The surface this binder covers runs along an exposed strand of the target, with a helix on one side and a set of loops on the other. The target is a CBS domain containing membrane protein from Bacteroidota.

Target sequence: MEKRRYIPAKEIMDTNVVMVDGMATAAEAVRLLKERKVDALIVEKRHEFDAYGIVVMQDLLEAVIIAGRNPAEVNLFEIMSKPLITVSSTLDIKYVAKLMVDVGIKQVPVEEGGKYLGIISIRSLVLNSDRFTT

Starting minibinder, 93 residues: DEIESYEELIRVLLLIKEFERLMPNKGNLYFEIKIDPNGRFILIVPNPDDDDDDDDDLDEEEKIAYYQYRELKEFFEENGLDFEAKTRDDLSQ

A model of the two together, with the target as the first chain:
């Protein structure tokens, strides 16, 4: 009878957006992830012509655990992902989910008016999946 | 005529991501990608156009950003991908 309609990205996003300096270490990033209870950090621009980046759990897994590097000696600039891929706050969440799967992105910032309002994750999509159906 | 194809966009995005993974210095990309409410691609750059390209006094970081944008623009055009370029200030209007 009635079908799940359009749900904008901003309704599913986690608004706990955490920014970090790229000169921070992986050790500091792990602490920040724990303390702020987030799974991704947006990395600040170094200068006015730079672009934001993102550090996700997989970046830290690869750099620290798999590669065996000392986390106190790894700067986030070395391991972050660029370019940052973001979605508009009003983009249909179904489109966001498809994009994340097809591109292999697990954490997507939601942008409005030049600001990052939140992060959409695989977790937030799945745990809210009952909102996409009947 | 498949410029608007979602599959073309995904292919280009995957190429960019793979290229970034292979770079020895991951901080060298000066652009961001935004997907707008209609699913369209927007390239966010620090300065998409320079009206005066004979300015010999551009600082080194500004030159890098400018030439990277020129190369990206050519890359997307060669792949038939239509795009819009904006600055972050343009987004906040």
């Amino acid at each position: 009878m009635e079908k799940r309609r359009y749900i904008p990205a901003k309704e599913i996003m986690d608004t706990n957006v955490v920014m970090v300096d790229g000169m921070a270490t992986a050790a500091e990033a792990v602490r920040l992830l724990k303390e702020r209870k987030v799974d991704a950090l947006i990395v600040e621009k170094r200068h006015e012509f730079d672009a934001y980046g993102i550090v996700v759990m997989q970046d830290l897994l690869e750099a620290v655990i798999i590669a065996g590097r000392n986390p106190a000696e790894v700067n986030l600039f070395e391991i972050m992902s660029k370019p940052l891929i973001t979605v508009s706050s009003t983009l249909d969440i179904k489109y966001v989910a498809k994009l994340m799967v097809d591109v292999g992105i697990k954490q997507v910032p939601v942008e409005e008016g030049g600001k990052y309002l939140g992060i959409i994750s695989i977790r937030s999509l799945v745990l809210n999946s009952d909102r996409f159906t009947t | 005529d498949e410029i608007e194809s979602y599959e073309e966009l995904i292919r280009v995005l995957l190429l960019i991501k793979e290229f970034e993974r292979l770079m020895p210095n991951k901080g060298n990309l000066y652009f961001e990608i935004k997907i707008d409410p209609n699913g369209r691609f927007i390239l966010i750059v620090p300065n998409p156009d320079d009206d005066d390209d004979d300015d010999d006094d551009l600082d080194e970081e500004e030159k890098i950003a400018y030439y990277q944008y020129r190369e990206l623009k050519e890359f997307f055009e060669e792949n038939g991908l239509d795009f819009e370029a904006k600055t972050r200030d343009d987004l906040s209007q």

The structures, and the effect of every swap, are computed predictions rather than measurements.

At the start, binder I33 and I35 pair backbone to backbone with target L84, T86 and S88. The binder's first helix lies over target P83, L99, D102 and V103, its second meets target H47 and F49, and its third reaches target Y52, G114 and Y116. Swapped positions always belong to the binder, and each candidate is built on, and compared with, the best design so far.

The first candidate has G to W at position 27, E to M at 32, I to A at 33 and I to N at 35. The glycine's backbone hydrogen-bonds to target R46, while the others line the target strand. Basically, these swaps push predicted binding far downward, and no reliable pose emerges. Stripping hydrophobic bulk from the paired strand may contribute, though no swap is tested alone.

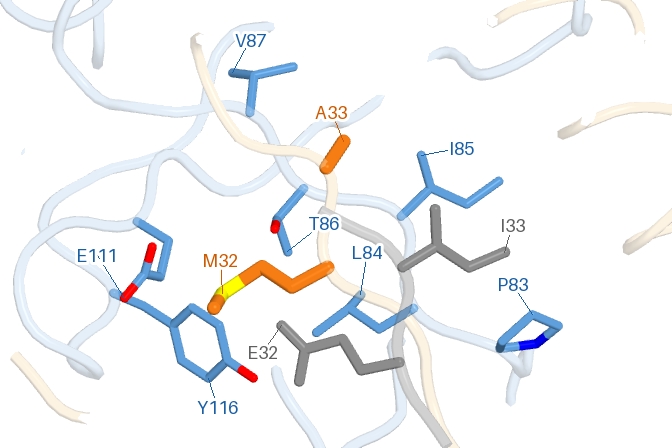
E to M at 32 and I to A at 33, laid onto the earlier pose, with old side chains gray, new ones orange and target residues, including P83 to V87, blue. Here and below, any dashes link polar atoms that lie close in one sampled model; a bond that most other predictions lack is treated as absent in the text.

Next come K to I at position 17, I to M at 33, P to V at 46 and R to F at 88. The originals rest on target V103, I85, F49 and Y52, respectively. The combination seems to diminish predicted affinity severely. The binder cannot be placed with confidence, so there are no contacts to explain the loss.

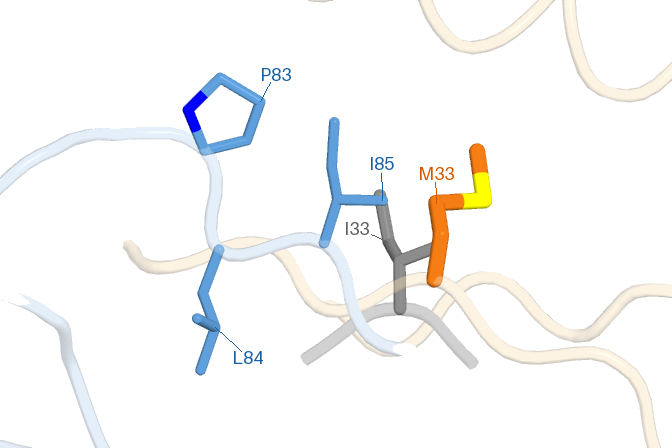
I to M at position 33, beside target P83, L84 and I85.

Another candidate combines I to V at position 10, L to K at 13, Y to F at 30 and E to R at 32. The first two sit against the target helix; the tyrosine hydrogen-bonds to target H47 and the glutamate to target Y116. The computed verdict is strongly detrimental. Both hydrogen bonds go, although the arginine finds target E111, and the lysine gives up the leucine's contact with target L99. Charge probably sits poorly on that hydrophobic patch.

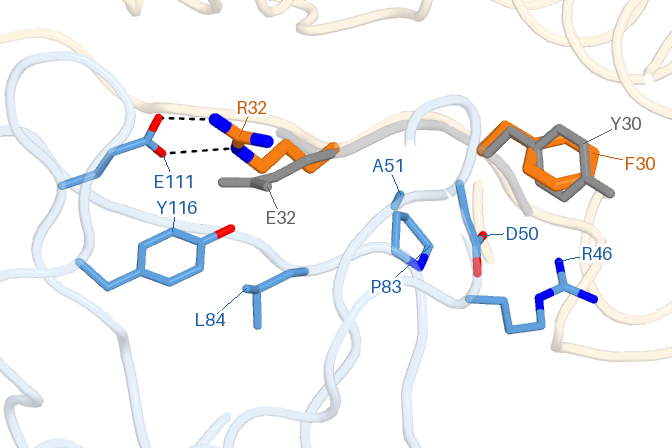
E to R at 32 and Y to F at 30, with target D50, L84, E111 and Y116.

Now take E to D at position 62 and L to N at 91, where the old side chains lean on target F49 and G114. The way I see it, this pair is a loss for predicted binding. The aspartate keeps its contact, but the asparagine turns to hydrogen-bond with target E111, and binder R88 loses its bond to target G114. The third helix may be less well seated.

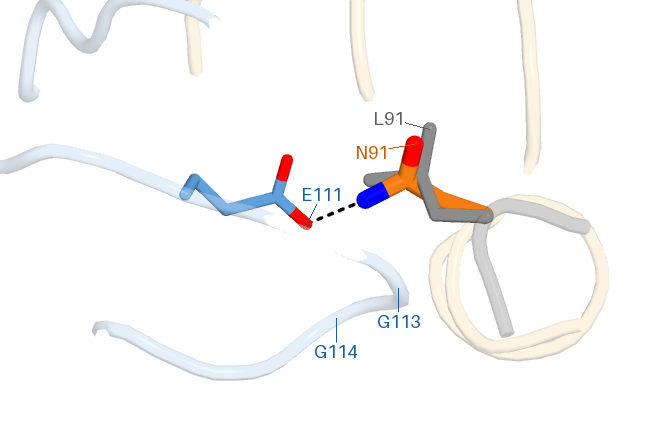
L to N at position 91, near target E111, G113 and G114.

The next set is Y to T at position 6, I to F at 10, G to F at 27 and E to R at 32. The tyrosine spans target Y95, K98, L99 and D102; the others meet target D102, R46 and Y116 in turn. Basically, modelled binding moves downward. Binder F27 gains target F77 and E78, and binder R32 pairs with target E111, but positions 6 and 10 nearly let go of the target helix, which plausibly costs more.

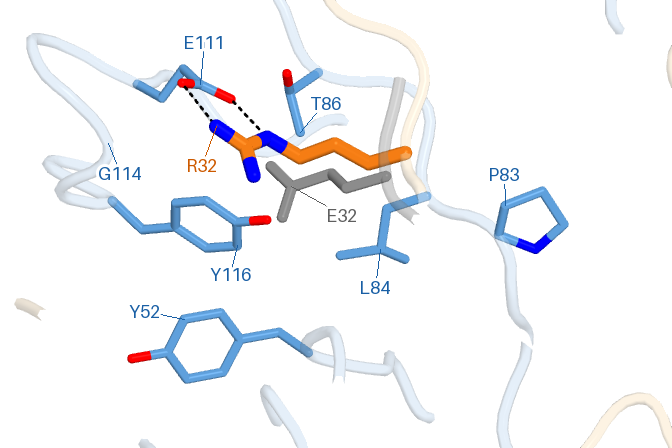
E to R at position 32, among target L84, T86, E111 and Y116.

Then comes L to F at position 14 with D to A at 36. The leucine lies on target V103, and the aspartate only grazes target S88 and L91. The pair seems to enhance predicted affinity, and both swaps are carried forward. Local contacts hardly explain it, since the phenylalanine has no stable partner and the alanine still only grazes. The benefit may be indirect: binder I3 now meets target Y95, and the backbone of binder E4 bonds to target K98.

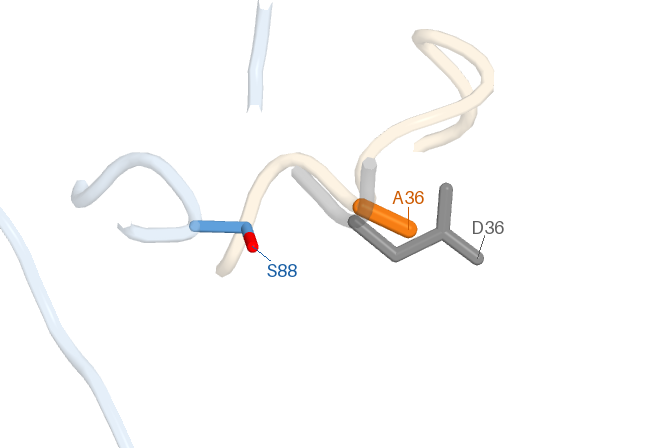
D to A at position 36, next to target S88.

On that background, a candidate makes L to A at position 9 and L to V at 91, replacing leucines that touch target V103 and G114. The predicted verdict is heavily detrimental. The alanine loses steady contact and the valine merely brushes the target loop, so both side chains are probably too short for their sites.

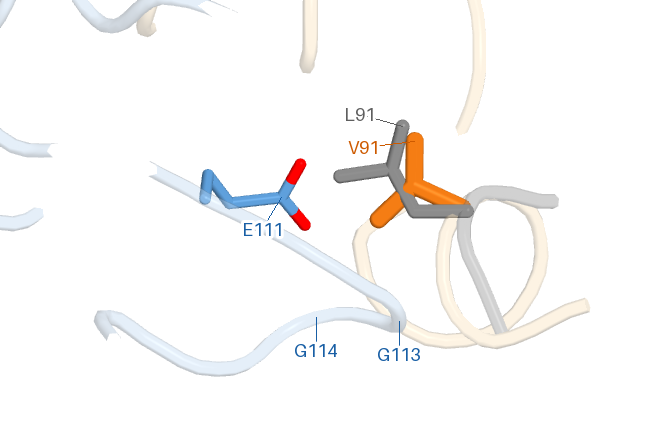
L to V at position 91, facing target E111, G113 and G114.

Next are I to L at position 3, E to W at 32, P to W at 46 and L to R at 91, whose old residues contact target Y95, Y52, F49 and G114, respectively. As I read the prediction, this is a large loss for binding. The tryptophans both reach target A51, but the pose shifts and positions 3 and 91 keep only glancing contact. The added bulk may be levering the binder out of place.

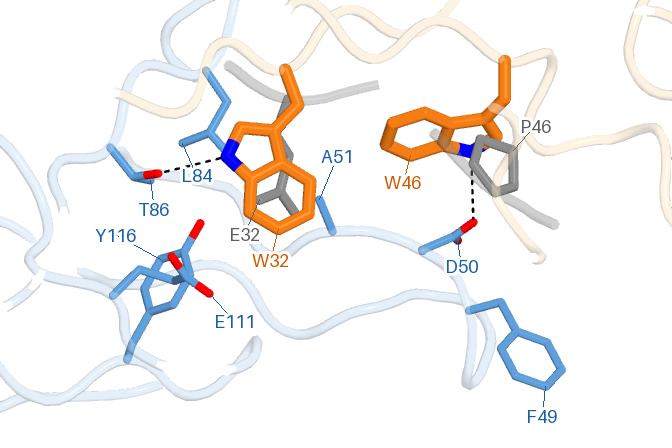
E to W at 32 and P to W at 46, with target D50, A51, L84 and T86.

Another candidate has I to E at position 3, G to A at 27, D to E at 59 and R to E at 88. The first three touch target Y95, K82 and, faintly, F49. The arginine lies on target Y52 and hydrogen-bonds to target Y116 and the G114 backbone. Basically, the set pushes expected binding downward. Binder E88 gains a salt bridge to target K45, apparently too little to replace the arginine's network and the contact lost at position 3.

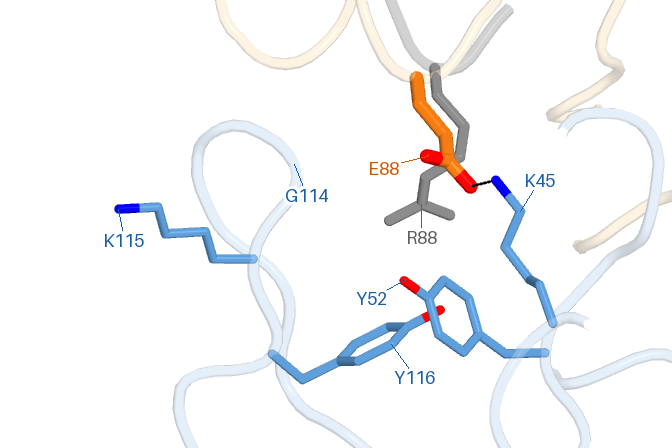
R to E at position 88, with target K45, Y52, G114 and Y116.

Consider S to T at position 5, Y to L at 30, F to Y at 31 and R to M at 88. The serine skims the target helix, the tyrosine covers target H47 and D50, the phenylalanine sits on target P83, and the arginine bonds to target G114 and Y116. These swaps seem to diminish modelled affinity sharply. Methionine still lies on target Y52 but cannot donate the arginine's hydrogen bonds, and the leucine misses target H47. Either could matter.

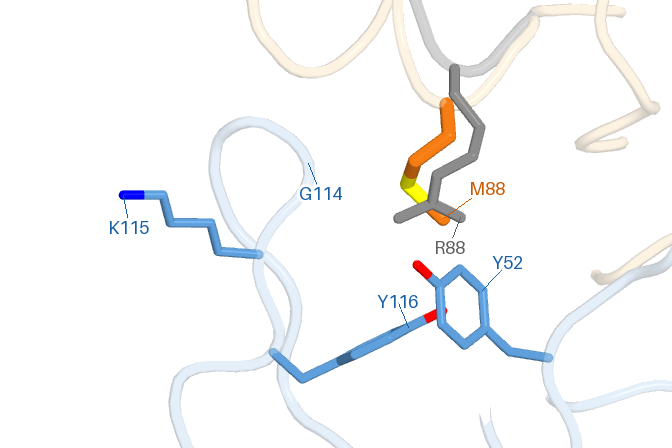
R to M at position 88, beside target Y52, G114 and Y116.

The following candidate carries L to Y at position 29, K to R at 34, L to Y at 91 and S to E at 92. The leucines touch target K82 and P83, and target G114; the lysine forms a salt bridge with target E111, and the serine skims target G113. The computed verdict is very detrimental. The arginine keeps the bridge and adds bonds to target T86 and Y116, while binder Y29 loses target P83. The contacts give no clear reason for such a drop.

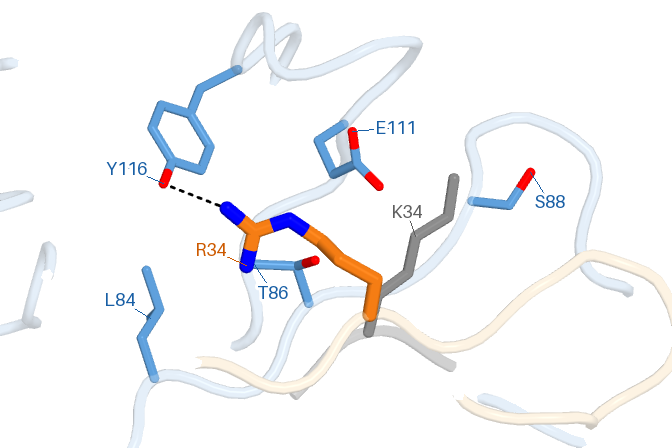
K to R at position 34, near target T86, E111 and Y116.

Now pair I to V at position 10 with E to Q at 32. The isoleucine touches target D102, and the glutamate hydrogen-bonds to target Y116 and the Y52 backbone. To my eye, this is a loss for predicted binding. Glutamine keeps both bonds, and the valine moves to target V103. Perhaps the charge matters, or the isoleucine's extra carbon, but the two cannot be separated.

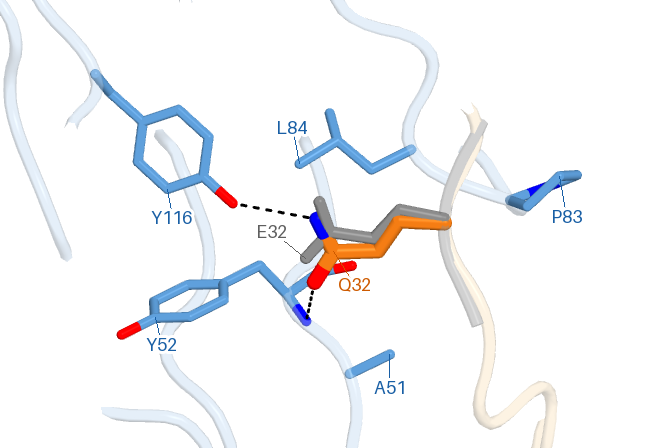
E to Q at position 32, with target A51, Y52, L84 and Y116.

Next come I to D at position 16, E to D at 32, K to E at 34 and G to S at 39. The originals meet target P83, Y116, E111 and, lightly, L91. Basically, predicted binding plunges, and no dependable pose remains. I suspect the new carboxylates, one replacing a hydrophobic contact and another facing a target glutamate.

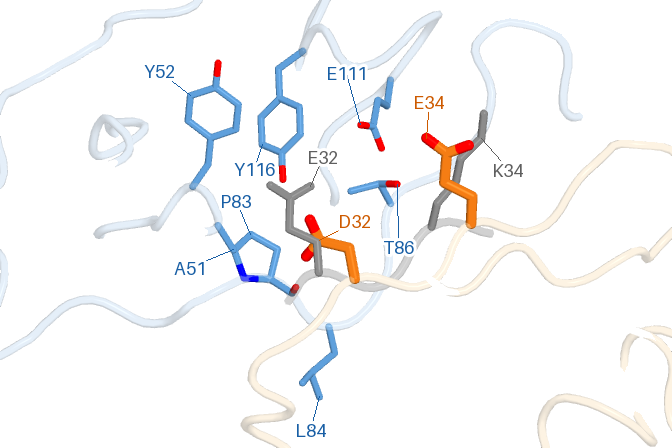
E to D at 32 and K to E at 34, with target Y52, T86, E111 and Y116.

Another set is E to N at position 2, I to K at 16, E to Y at 61 and L to I at 91. Binder E2 forms a salt bridge with target K94, and the rest lie on target P83, H47 and G114. Together they seem to cut predicted affinity deeply. Positions 61 and 91 keep their partners, with the tyrosine adding target F49, but 2 and 16 disengage. Losing the hydrophobic contact on target P83 is a plausible cause.

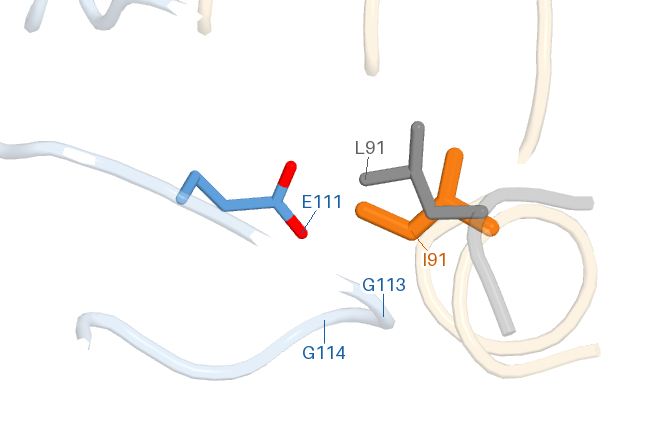
L to I at position 91, beside target E111, G113 and G114.

Then we have E to D at position 20, L to I at 29, P to A at 37 and L to F at 91. The first two engage target K82, the glutamate through a salt bridge, and the others touch target S88 and G114. The modelled verdict is severely detrimental. The isoleucine holds on and the alanine shifts to target T90, but the shorter aspartate loses the bridge and the phenylalanine scarcely meets the target loop. Those losses may add up.

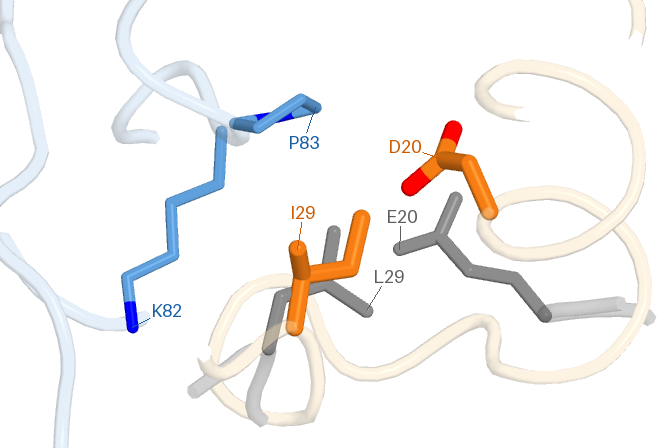
L to I at 29 and E to D at 20, by target K82 and P83.

The next candidate joins I to E at position 3, P to G at 37, D to L at 59 and R to D at 88. The old residues contact target Y95, S88, F49 (faintly) and Y52, respectively. The way I see it, this is a major loss for expected binding. The first three positions keep little or no contact, and binder D88 pairs with target K45. Again that bridge looks a poor substitute for the arginine's hydrogen bonds.

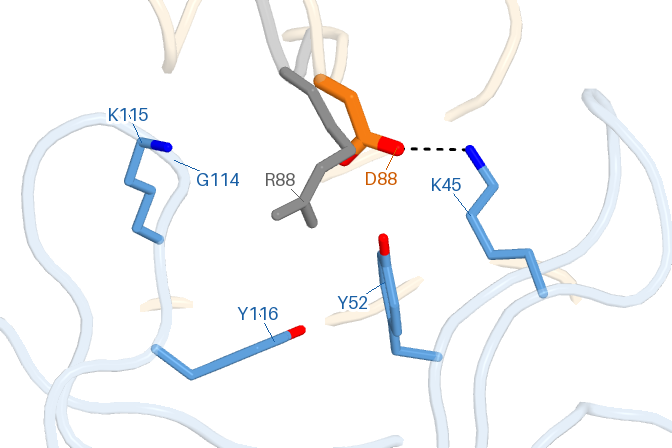
R to D at position 88, among target K45, Y52, G114 and Y116.

Take Y to H at position 6 with E to I at 32. The tyrosine lies against target K98 and L99, and the glutamate bonds to target Y52 and Y116. Basically, the pair pushes computed binding downward. Histidine keeps that packing and bonds to target D102, whereas isoleucine touches only target L84. The missing polar contacts at 32 are a reasonable suspect.

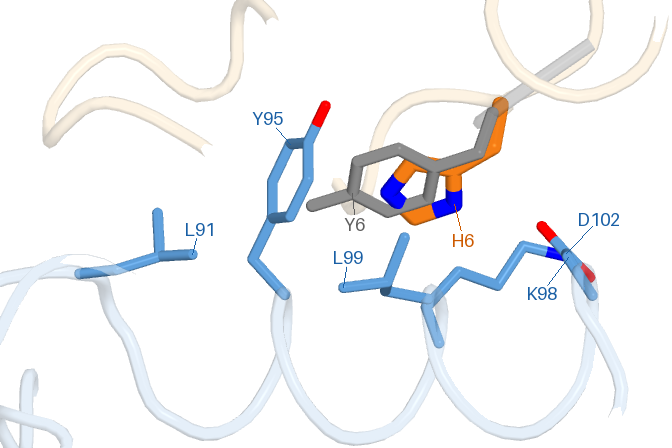
Y to H at position 6, with target Y95, K98, L99 and D102.

Another candidate has S to N at position 5, L to V at 9, E to R at 32 and I to K at 33. The serine skims the target helix, the leucine meets target V103, the glutamate bonds to target Y116, and the isoleucine covers target P83 and I85. The set seems to diminish predicted affinity drastically, leaving no trustworthy pose. A lysine on that nonpolar patch is probably costly, though it is not isolated here.

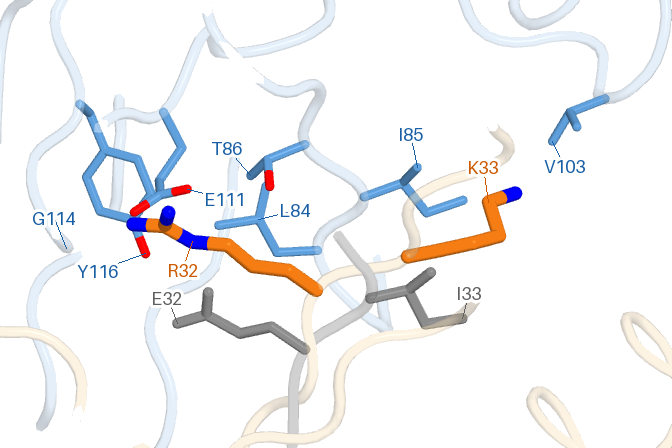
E to R at 32 and I to K at 33, laid onto the earlier pose, with target L84, I85, T86 and Y116.

Now come E to V at position 2, Y to F at 6, K to L at 34 and D to Y at 54. The glutamate and lysine form salt bridges with target K94 and E111, the tyrosine bonds to the backbone of target Y95, and the aspartate has no regular partner. The predicted verdict is beneficial, and all four swaps are kept. Binder V2 rests on target Y95, binder F6 on target Y95, K98 and L99, and binder L34 on target T86, V87 and E111; binder Y54 stays unengaged. Nonpolar packing apparently outweighs the lost salt bridges, though no single swap can take the credit.

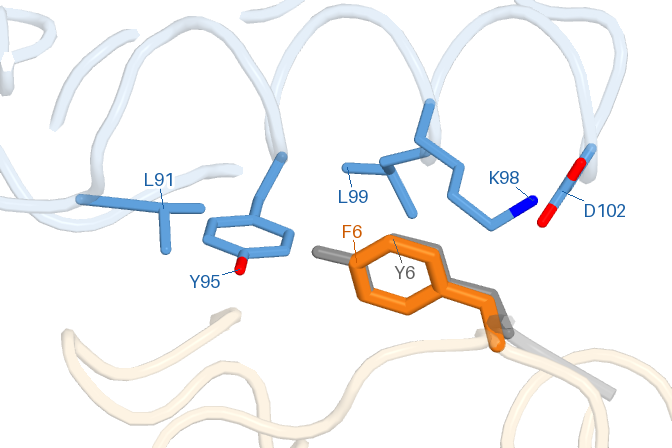
Y to F at position 6, against target Y95, K98, L99 and D102.

That candidate is the best overall, with a confidently modelled interface and predicted binding far better than at the start. It carries E to V at position 2, Y to F at 6, L to F at 14, K to L at 34, D to A at 36 and D to Y at 54.

Final sequence: DVIESFEELIRVLFLIKEFERLMPNKGNLYFEILIAPNGRFILIVPNPDDDDDYDDDLDEEEKIAYYQYRELKEFFEENGLDFEAKTRDDLSQ

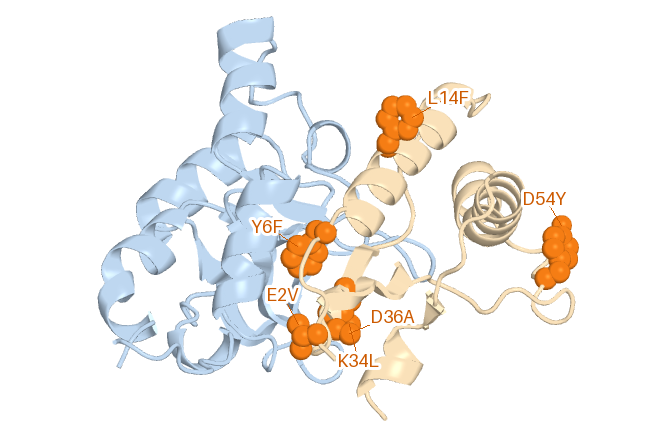
The whole final complex, with the target pale blue, the binder pale orange and side chains that differ from the start as orange spheres.

Because the swaps always came in groups, what the predictions favor at any one position is an inference. At the centre, they favor a binder strand paired with target L84 to S88, with isoleucines at 33 and 35 covering target P83, I85, V87 and L91. Binder position 32 does best as glutamate, bonded to target Y52 and Y116; every candidate that replaced it fared worse. Leucine suits position 34, where the salt bridge appears dispensable.

Against the target helix, the predictions favor hydrophobic binder side chains: valine at 2, phenylalanine at 6, leucines at 9 and 13, and isoleucine at 10, with another isoleucine at 16 over target P83. On the opposite flank, they favor arginine at binder position 88, reaching target Y52, G114 and Y116, and leucine at 91 against target G114. They argue against charges at binder positions 13, 16 and 33, tryptophans at 32 and 46 together, and trading the arginine at 88 for an acid that pairs with target K45.